# Mutations in a nanobody directed at Ribonuclease PH

The target was Ribonuclease PH, represented by a sequence that may cover only one domain: MKRTAVLRRLRRAARDAGVSYDVVELTNHTGVVVGGVRSTLGRHTEIDDVTVRKFFDQYATVLGKGWWR

The site consisted of a short stretch of helix and several nearby loops. The starting binder was a 124-residue nanobody (VHH): QVQLVESGGGLVQTGDSLRLSCAASGRTFSTYRMGWFRQAPGKERELVAAIVANGRYTYYADFAKGRFTISRDNAKNMLYLRMSSLKPEDTAVYYCAAYKPSGPFEYAENAAYWGQGTQVTVSS

In silico complex, binder last:
């Protein structure tokens, strides 16, 4: 999945859920804070599906379990 | 600023069903995650159910699963809680809440606005 598509899907889900979405550029990664839950995403153009699902699951406490399905 | 007013509480018997309503006014209701909390005498306020702003995802406390249904109607600025198979243990004041844009559903401190509450009493 394209990195830009991963971030776009997450931003849209945050808006639709009613939670904040913030991006903070770090030295080697992008920090992504959704509803106060922080994680990081690498800068590779393509991200494998397993990594994408694990990344999305980290926000389940503010977006809902399985929100990305 | 959001104002929330609950209604639909009352005295019912074990096994009955009851629907609570929450009318919202003020700023855009459709942008808030919403929840129902309850507080029994001598206990802490606890989450019953929560729903995301667009209504697509819901969350239920374990005691509510299979018995309670949260829903919202963003066109009418209404939040609902349908309660079925009621037990004396469900006796509490039930509160409507609008969440801050951050923090997990489970914690009452993540709510920004509260209603005054509606009493539900379930007799044996």
């Amino acid at each position: 999945m394209k990195r830009t598509a991963v971030l776009r899907r997450l931003r849209r889900a945050a808006r639709d859920a009613g939670v904040s979405y913030d991006v903070v550029e770090l030295t080697n990664h992008t920090g992504v804070v959704v509803g106060g839950v922080r994680s990081t995403l690498g800068r590779h153009t393509e991200i494998d599906d397993v990594t994408v699902r694990k990344f999305f699951d980290q926000y389940a406490t503010v977006l809902g379990k399985g929100w990305w399905r | 600023q959001v104002q929330l007013v609950e209604s639909g509480g009352g005295l019912v018997q074990t096994g009955d069903s009851l629907r609570l309503s929450c009318a919202a006014s003020g700023r855009t209701f459709s942008t808030y995650r919403m929840g129902w909390f309850r507080q029994a005498p001598g206990k802490e306020r606890e989450l019953v159910a929560a729903i995301v702003a667009n209504g697509r995802y819901t969350y239920y406390a374990d005691f509510a699963k299979g018995r309670f249904t949260i829903s919202r109607d963003n066109a009418k600025n209404m939040l609902y809680l349908r309660m079925s198979s009621l037990k004396p243990e469900d006796t509490a004041v039930y509160y409507c809440a609008a969440y801050k844009p951050s923090g997990p559903f489970e914690y009452a401190e993540n709510a920004a606005y509260w209603g005054q509450g509606t009493q539900v009493t379930v007799s044996s």

Residues are numbered sequentially along each chain, not by an antibody scheme. Initially, the binder's CDR1 loop touched target Val19, CDR2 met the helix at target Asp16 and Ala17, and CDR3 lay against target Val19, Ser20, Gly35, Thr61 and Val62.

All structures and outcomes were computed, not measured. Each design was made from, and compared with, the best one so far, called the template.

## Thr31Ser

Binder Thr31, in CDR1, only grazed target Gly18. With serine there, the design ranked about level, and the template was kept. Ser31 made the same marginal contact, suggesting that the threonine methyl group contributed little.

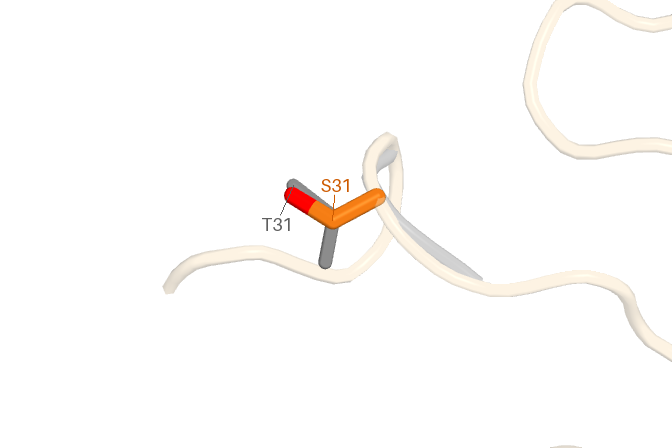
Thr31Ser, with the old side chain gray and the new one orange; target residues, blue in other close-ups, are too distant to appear. Throughout, dashed lines are the polar contacts of just the one model drawn; the text follows the consensus of the predictions, so the two can differ.

## Gly103Ala + Pro104Phe

In CDR3, Gly103 formed a backbone hydrogen bond with target Gly35, and Pro104 rested against target Thr61. Predicted affinity fell when both were replaced. The binder could not be placed reliably, and the effects of the two mutations could not be separated.

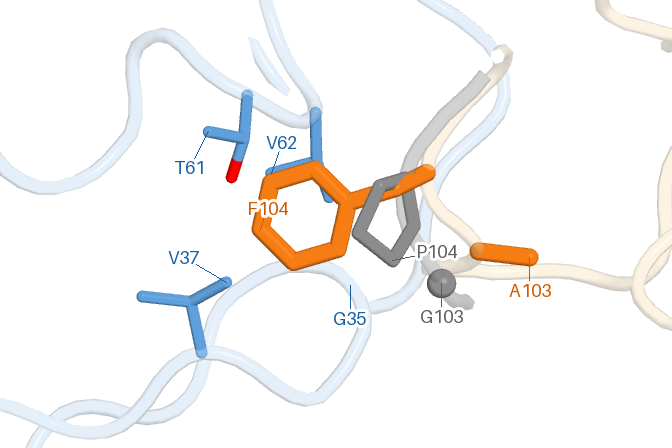
Gly103Ala + Pro104Phe laid onto the template's pose, with target Gly35, Val37, Thr61 and Val62.

## Pro101Trp

Pro101, in CDR3, lay against target Val19 and shared a backbone hydrogen bond with target Ser20. The tryptophan design ranked lower. Its position on the target was uncertain, but a large, rigid indole may have been hard to accommodate here.

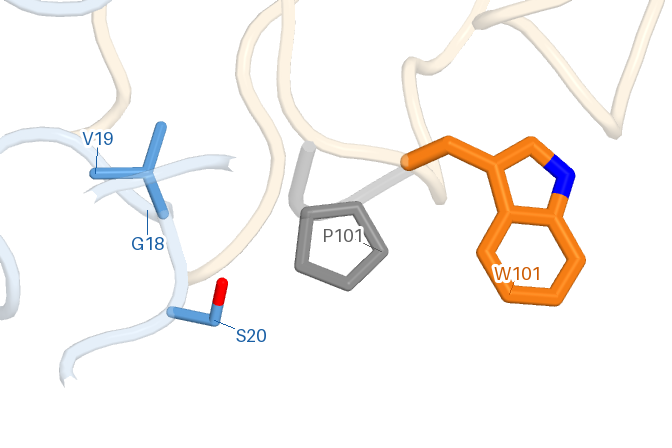
Pro101Trp overlaid on the template's pose, beside target Gly18, Val19 and Ser20.

## Arg33Phe + Ala53Asn

Arg33 of CDR1 contacted target Val19, while Ala53 of CDR2 met target Ala17 through packing and a backbone hydrogen bond. This design came out far behind in the prediction. No dependable arrangement emerged to show whether losing the arginine, enlarging the alanine or both were responsible.

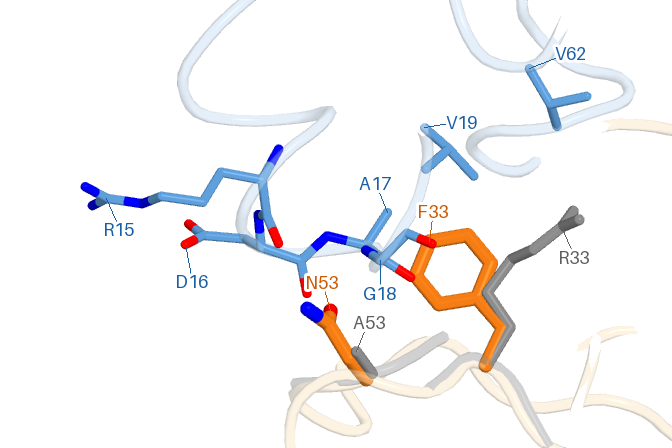
Arg33Phe + Ala53Asn laid onto the template's pose, near target Arg15 to Val19 and Val62.

## Asn54Pro

Asn54, in CDR2, sat against target Asp16, and their backbones were hydrogen bonded. The modelled interface deteriorated with proline, leaving no trustworthy contacts. Proline restricts the backbone and lacks an amide hydrogen, although simply losing the asparagine may also have mattered.

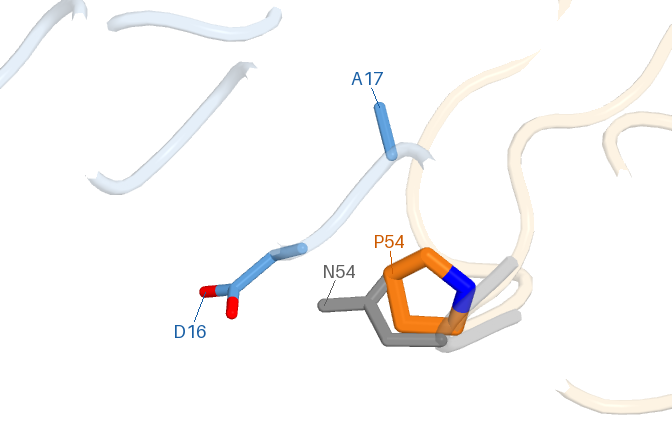
Asn54Pro beside target Asp16 and Ala17.

## Arg33Tyr + Val52Met

Binder Arg33 leaned on target Val19, and Val52 of CDR2 on target Ala17. Replacing both made predicted affinity fall sharply. The docking was unreliable, so crowding by the aromatic ring or the longer methionine remained only a possible explanation.

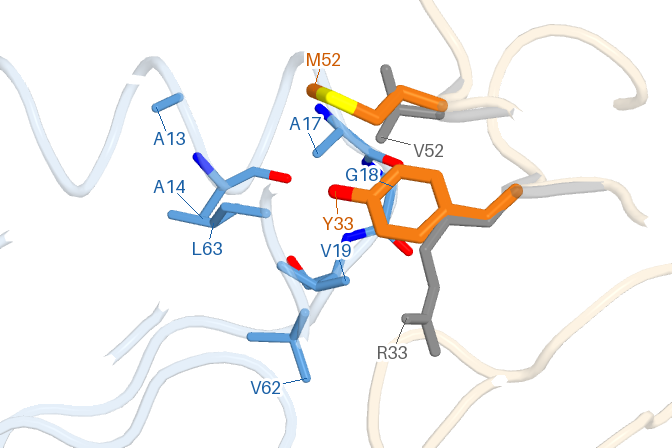
Arg33Tyr + Val52Met overlaid on the template's pose, with target residues including Ala17, Val19, Val62 and Leu63.

## Gly103Ser

This mutation added a small side chain at binder Gly103, the backbone partner of target Gly35. The design ranked far lower and had no well-defined binding mode. The position probably needed either the close approach or the unusual backbone angles that glycine allows.

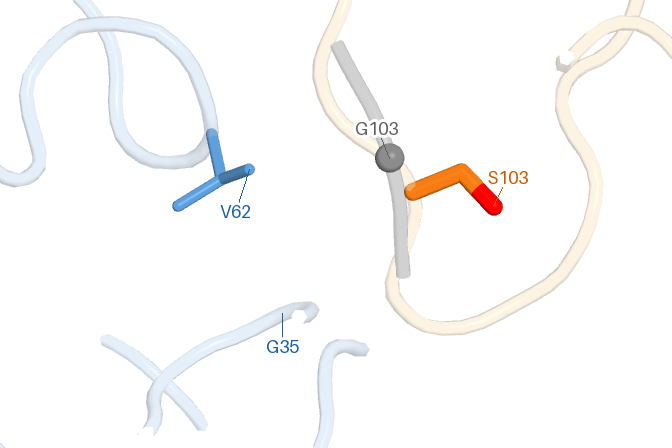
Gly103Ser with target Gly35 and Val62.

## Pro101Arg + Gly103Asp

Charged residues replaced binder Pro101, which touched target Val19 and Ser20, and Gly103, which bonded to target Gly35. The pair came out behind in the prediction. Its contacts could not be established, and although the result fitted a need for glycine at 103, this design alone could not assign the cause.

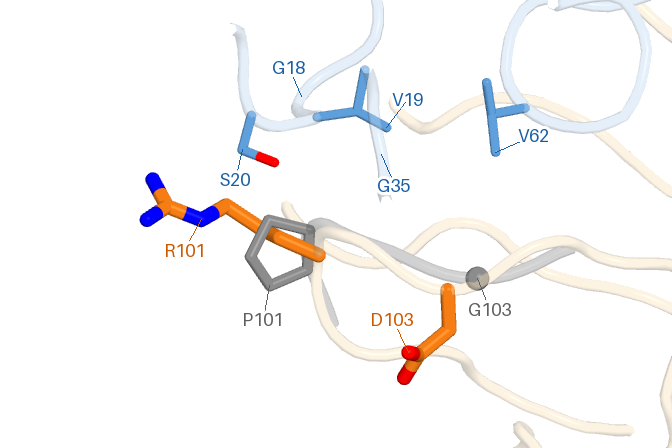
Pro101Arg + Gly103Asp near target Val19, Ser20, Gly35 and Val62.

## Arg33Tyr + Asn54Arg

In the template, Arg33 contacted target Val19 and Asn54 contacted target Asp16. The modelled interface deteriorated greatly with these mutations. An arginine at 54 could in principle pair with the aspartate, but no credible complex supported such a salt bridge.

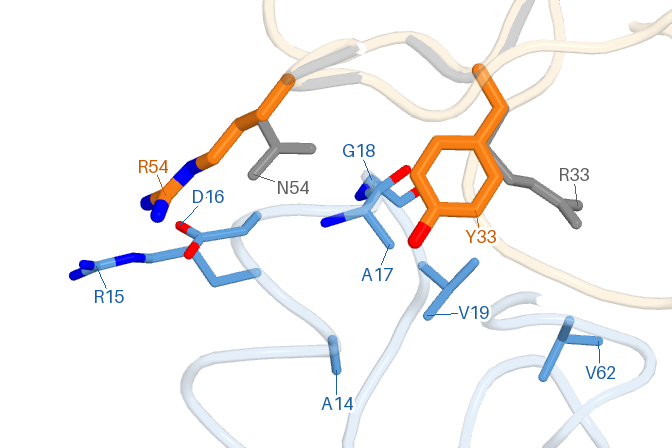
Arg33Tyr + Asn54Arg laid onto the template's pose, near target Ala14 to Val19 and Val62.

## Asn54Phe

An aromatic ring replaced the amide of binder Asn54, next to target Asp16. Predicted affinity fell, and the binder's placement became uncertain. Since proline had also ranked lower, a compact polar residue may suit this acidic neighbour better than a nonpolar one.

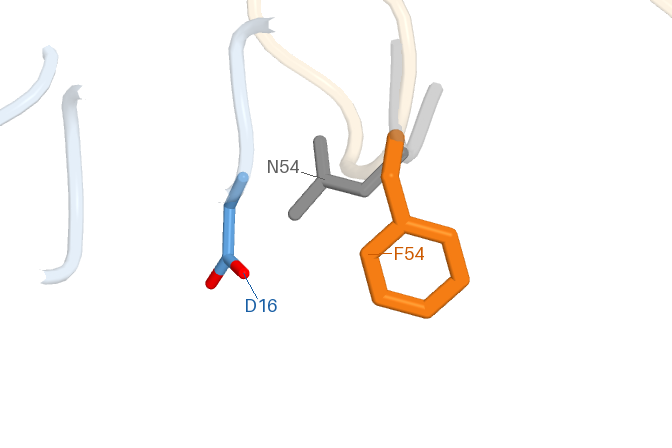
Asn54Phe beside target Asp16.

## Arg33Tyr + Arg56His

Binder Arg33 rested on target Val19, whereas Arg56 of CDR2 had no consistent partner. The design ranked far lower, without a reliable structure for the complex. Every design with an aromatic residue at 33 had fallen far behind, which implicated that position, although it was never mutated alone.

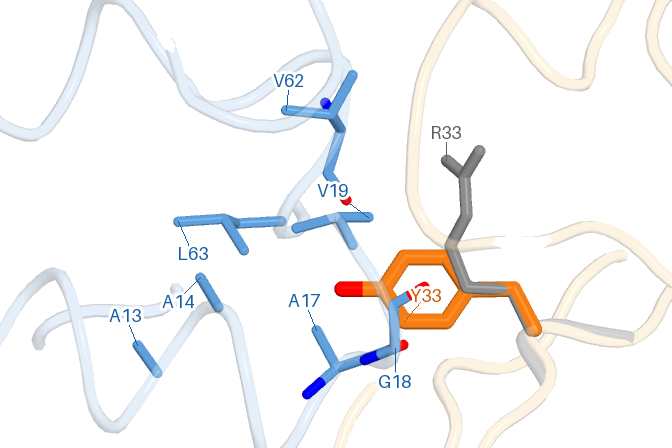
Arg33Tyr overlaid on the template's pose, with target residues including Ala17, Val19, Val62 and Leu63.

## Pro101Arg

Binder Pro101, which contacted target Val19 and Ser20, was changed to arginine by itself. Predicted affinity rose, and this design became the template.

Arg101 kept both the packing against Val19 and the backbone bond with Ser20, so the contacts did not explain the gain. Its flexible chain may have fitted where the rings of proline and tryptophan fitted less well. The result also pointed to Gly103Asp as the liability in the earlier pair.

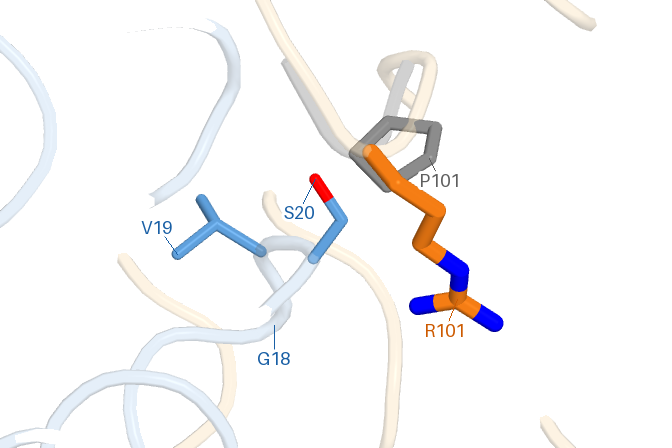
Pro101Arg with target Gly18, Val19 and Ser20.

## Ser102Pro + Pro104Ser

In the new template's CDR3, Ser102 lay against target Gly35 and Pro104 only brushed target Thr61. Exchanging the two residues put the design far behind in the prediction. No convincing placement was found, perhaps because moving the proline reshaped the loop around Gly103.

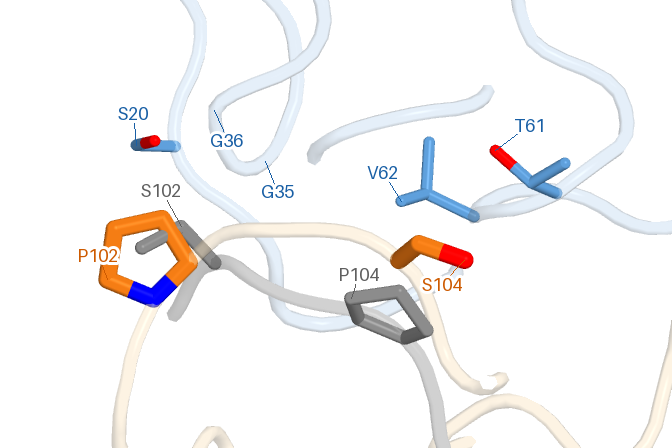
Ser102Pro + Pro104Ser near target Ser20, Gly35, Gly36, Thr61 and Val62.

## Ser102Asp

Binder Ser102, in contact with target Gly35, was replaced by aspartate. The modelled interface improved greatly, and the mutation joined Pro101Arg in the template.

Asp102 stayed against Gly35 and formed hydrogen bonds with the backbone and side chain of target Ser20. A carboxylate reaches further than a serine hydroxyl and can accept several hydrogen bonds, which probably anchored the loop.

Elsewhere, binder Arg33 gained a hydrogen bond to the backbone of target Val62, binder Val52 reached target Leu63, and binder Arg56 formed a salt bridge with target Asp16. The binder lost the packing of Ala53 against target Ala17 and the backbone bond from Arg101 to target Ser20.

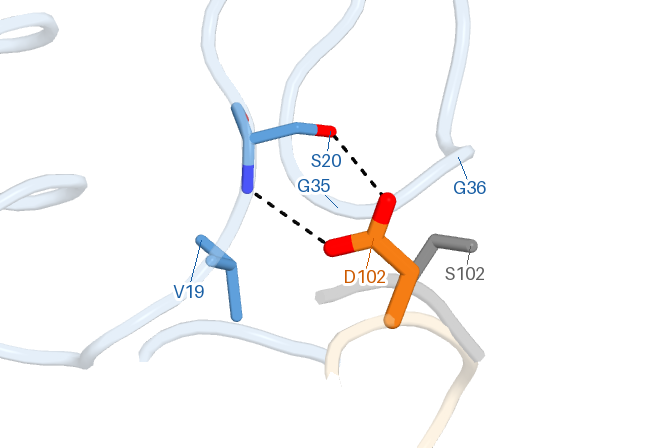
Ser102Asp with target Val19, Ser20, Gly35 and Gly36.

## Val52Ala + Phe105Tyr

Binder Val52 touched target Ala17 and Leu63. Phe105, in CDR3, lay across target Thr61, Val62 and Leu63, with a backbone hydrogen bond to Thr61. The design ranked higher, and both mutations were carried forward.

Tyr105 preserved those contacts and added hydrogen bonds to the backbone of Val62 and Leu63, presumably through its hydroxyl. Ala52 kept only Ala17, while binder Tyr57 gained contact with target Ala17 and Leu63, possibly using the vacated space. Binder Arg101 firmed up its packing against target Val19, and binder Tyr59 lost contact with target Gly64. Either mutation, or both, could have produced the gain.

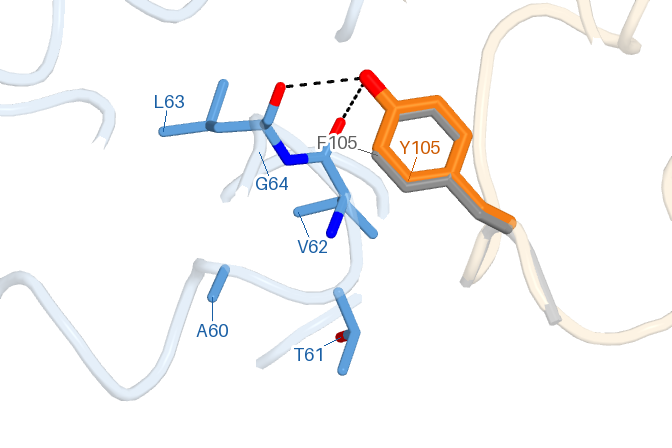
Phe105Tyr beside target Ala60 to Gly64.

## Arg101Pro + Pro104Ser

By this stage, binder Arg101 rested on target Val19 and binder Pro104 on target Val62. Predicted affinity fell with these substitutions, so the template was retained. Pro101 merely skimmed target Gly18 and Val19, and Ser104 scarcely reached target Thr61 and Val62. Looser packing against the valines was a likely cause.

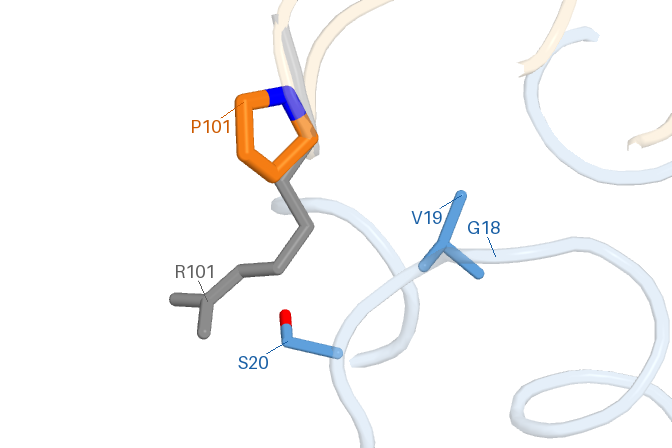
Arg101Pro with target Gly18, Val19 and Ser20.

## Tyr57Met

Tyr57, in CDR2, nestled among target Ala13, Ala17, Leu63 and Trp67. The methionine design came out behind in the prediction and was not kept. Met57 retained Ala17, Leu63 and Trp67 but exchanged Ala13 for Asp16. A broad, rigid ring probably covered this hydrophobic patch better than a narrow, flexible chain.

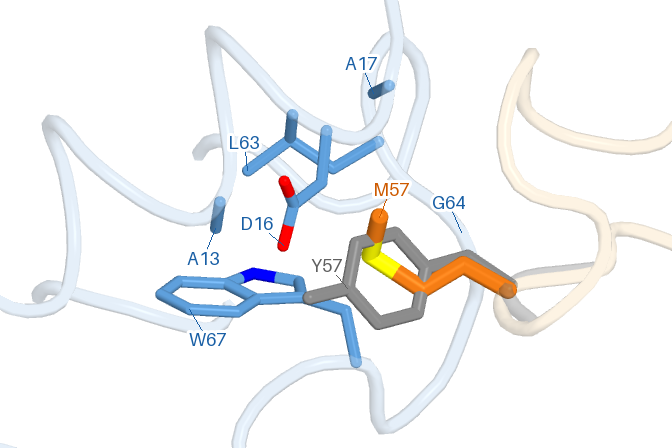
Tyr57Met among target Ala13, Asp16, Ala17, Leu63, Gly64 and Trp67.

## Val52Ala + Pro101Arg + Ser102Asp + Phe105Tyr

The best design carried these four mutations, ranked far higher than the starting nanobody and had a confidently predicted interface.

Its sequence was: QVQLVESGGGLVQTGDSLRLSCAASGRTFSTYRMGWFRQAPGKERELVAAIAANGRYTYYADFAKGRFTISRDNAKNMLYLRMSSLKPEDTAVYYCAAYKRDGPYEYAENAAYWGQGTQVTVSS

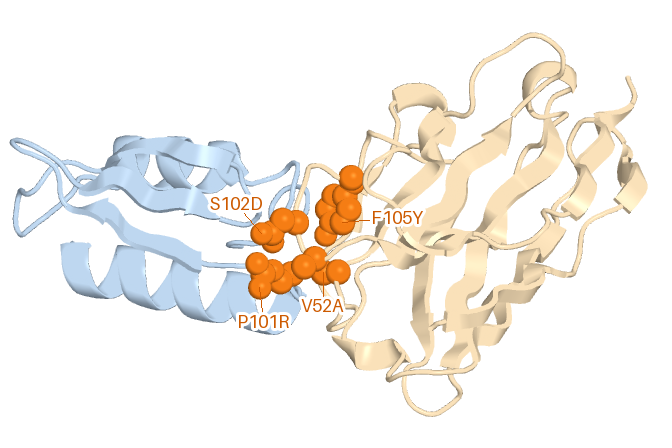
The final complex, with the target pale blue, the binder pale orange and the side chains that differ from the start as orange spheres.

## What the predictions favored at this site

The predictions favored a binder that hydrogen bonded to the target's backbone while covering its hydrophobic side chains. In CDR3, this meant a flexible arginine at 101 against target Val19, an aspartate at 102 bonded to target Ser20, and glycine at 103 against target Gly35. Proline at 104 and tyrosine at 105 covered the loop around target Val62, though neither position was tested alone.

On the helix side, the favored binder had small residues at 52 and 53 against target Ala17, asparagine at 54 beside target Asp16, and an aromatic ring at 57 reaching target Leu63 and Trp67. Binder Arg33 bridged target Val19 and Val62. The binder's Thr58 added a backbone bond with target Lys65, and its Tyr59 covered target Ala60 and Thr61.

The predictions disfavored replacing Gly103, as well as tryptophan at 101, proline or phenylalanine at 54, and methionine at 57. On the evidence of paired mutations only, they also disfavored aromatic residues at 33, proline at 102 and the loss of Pro104.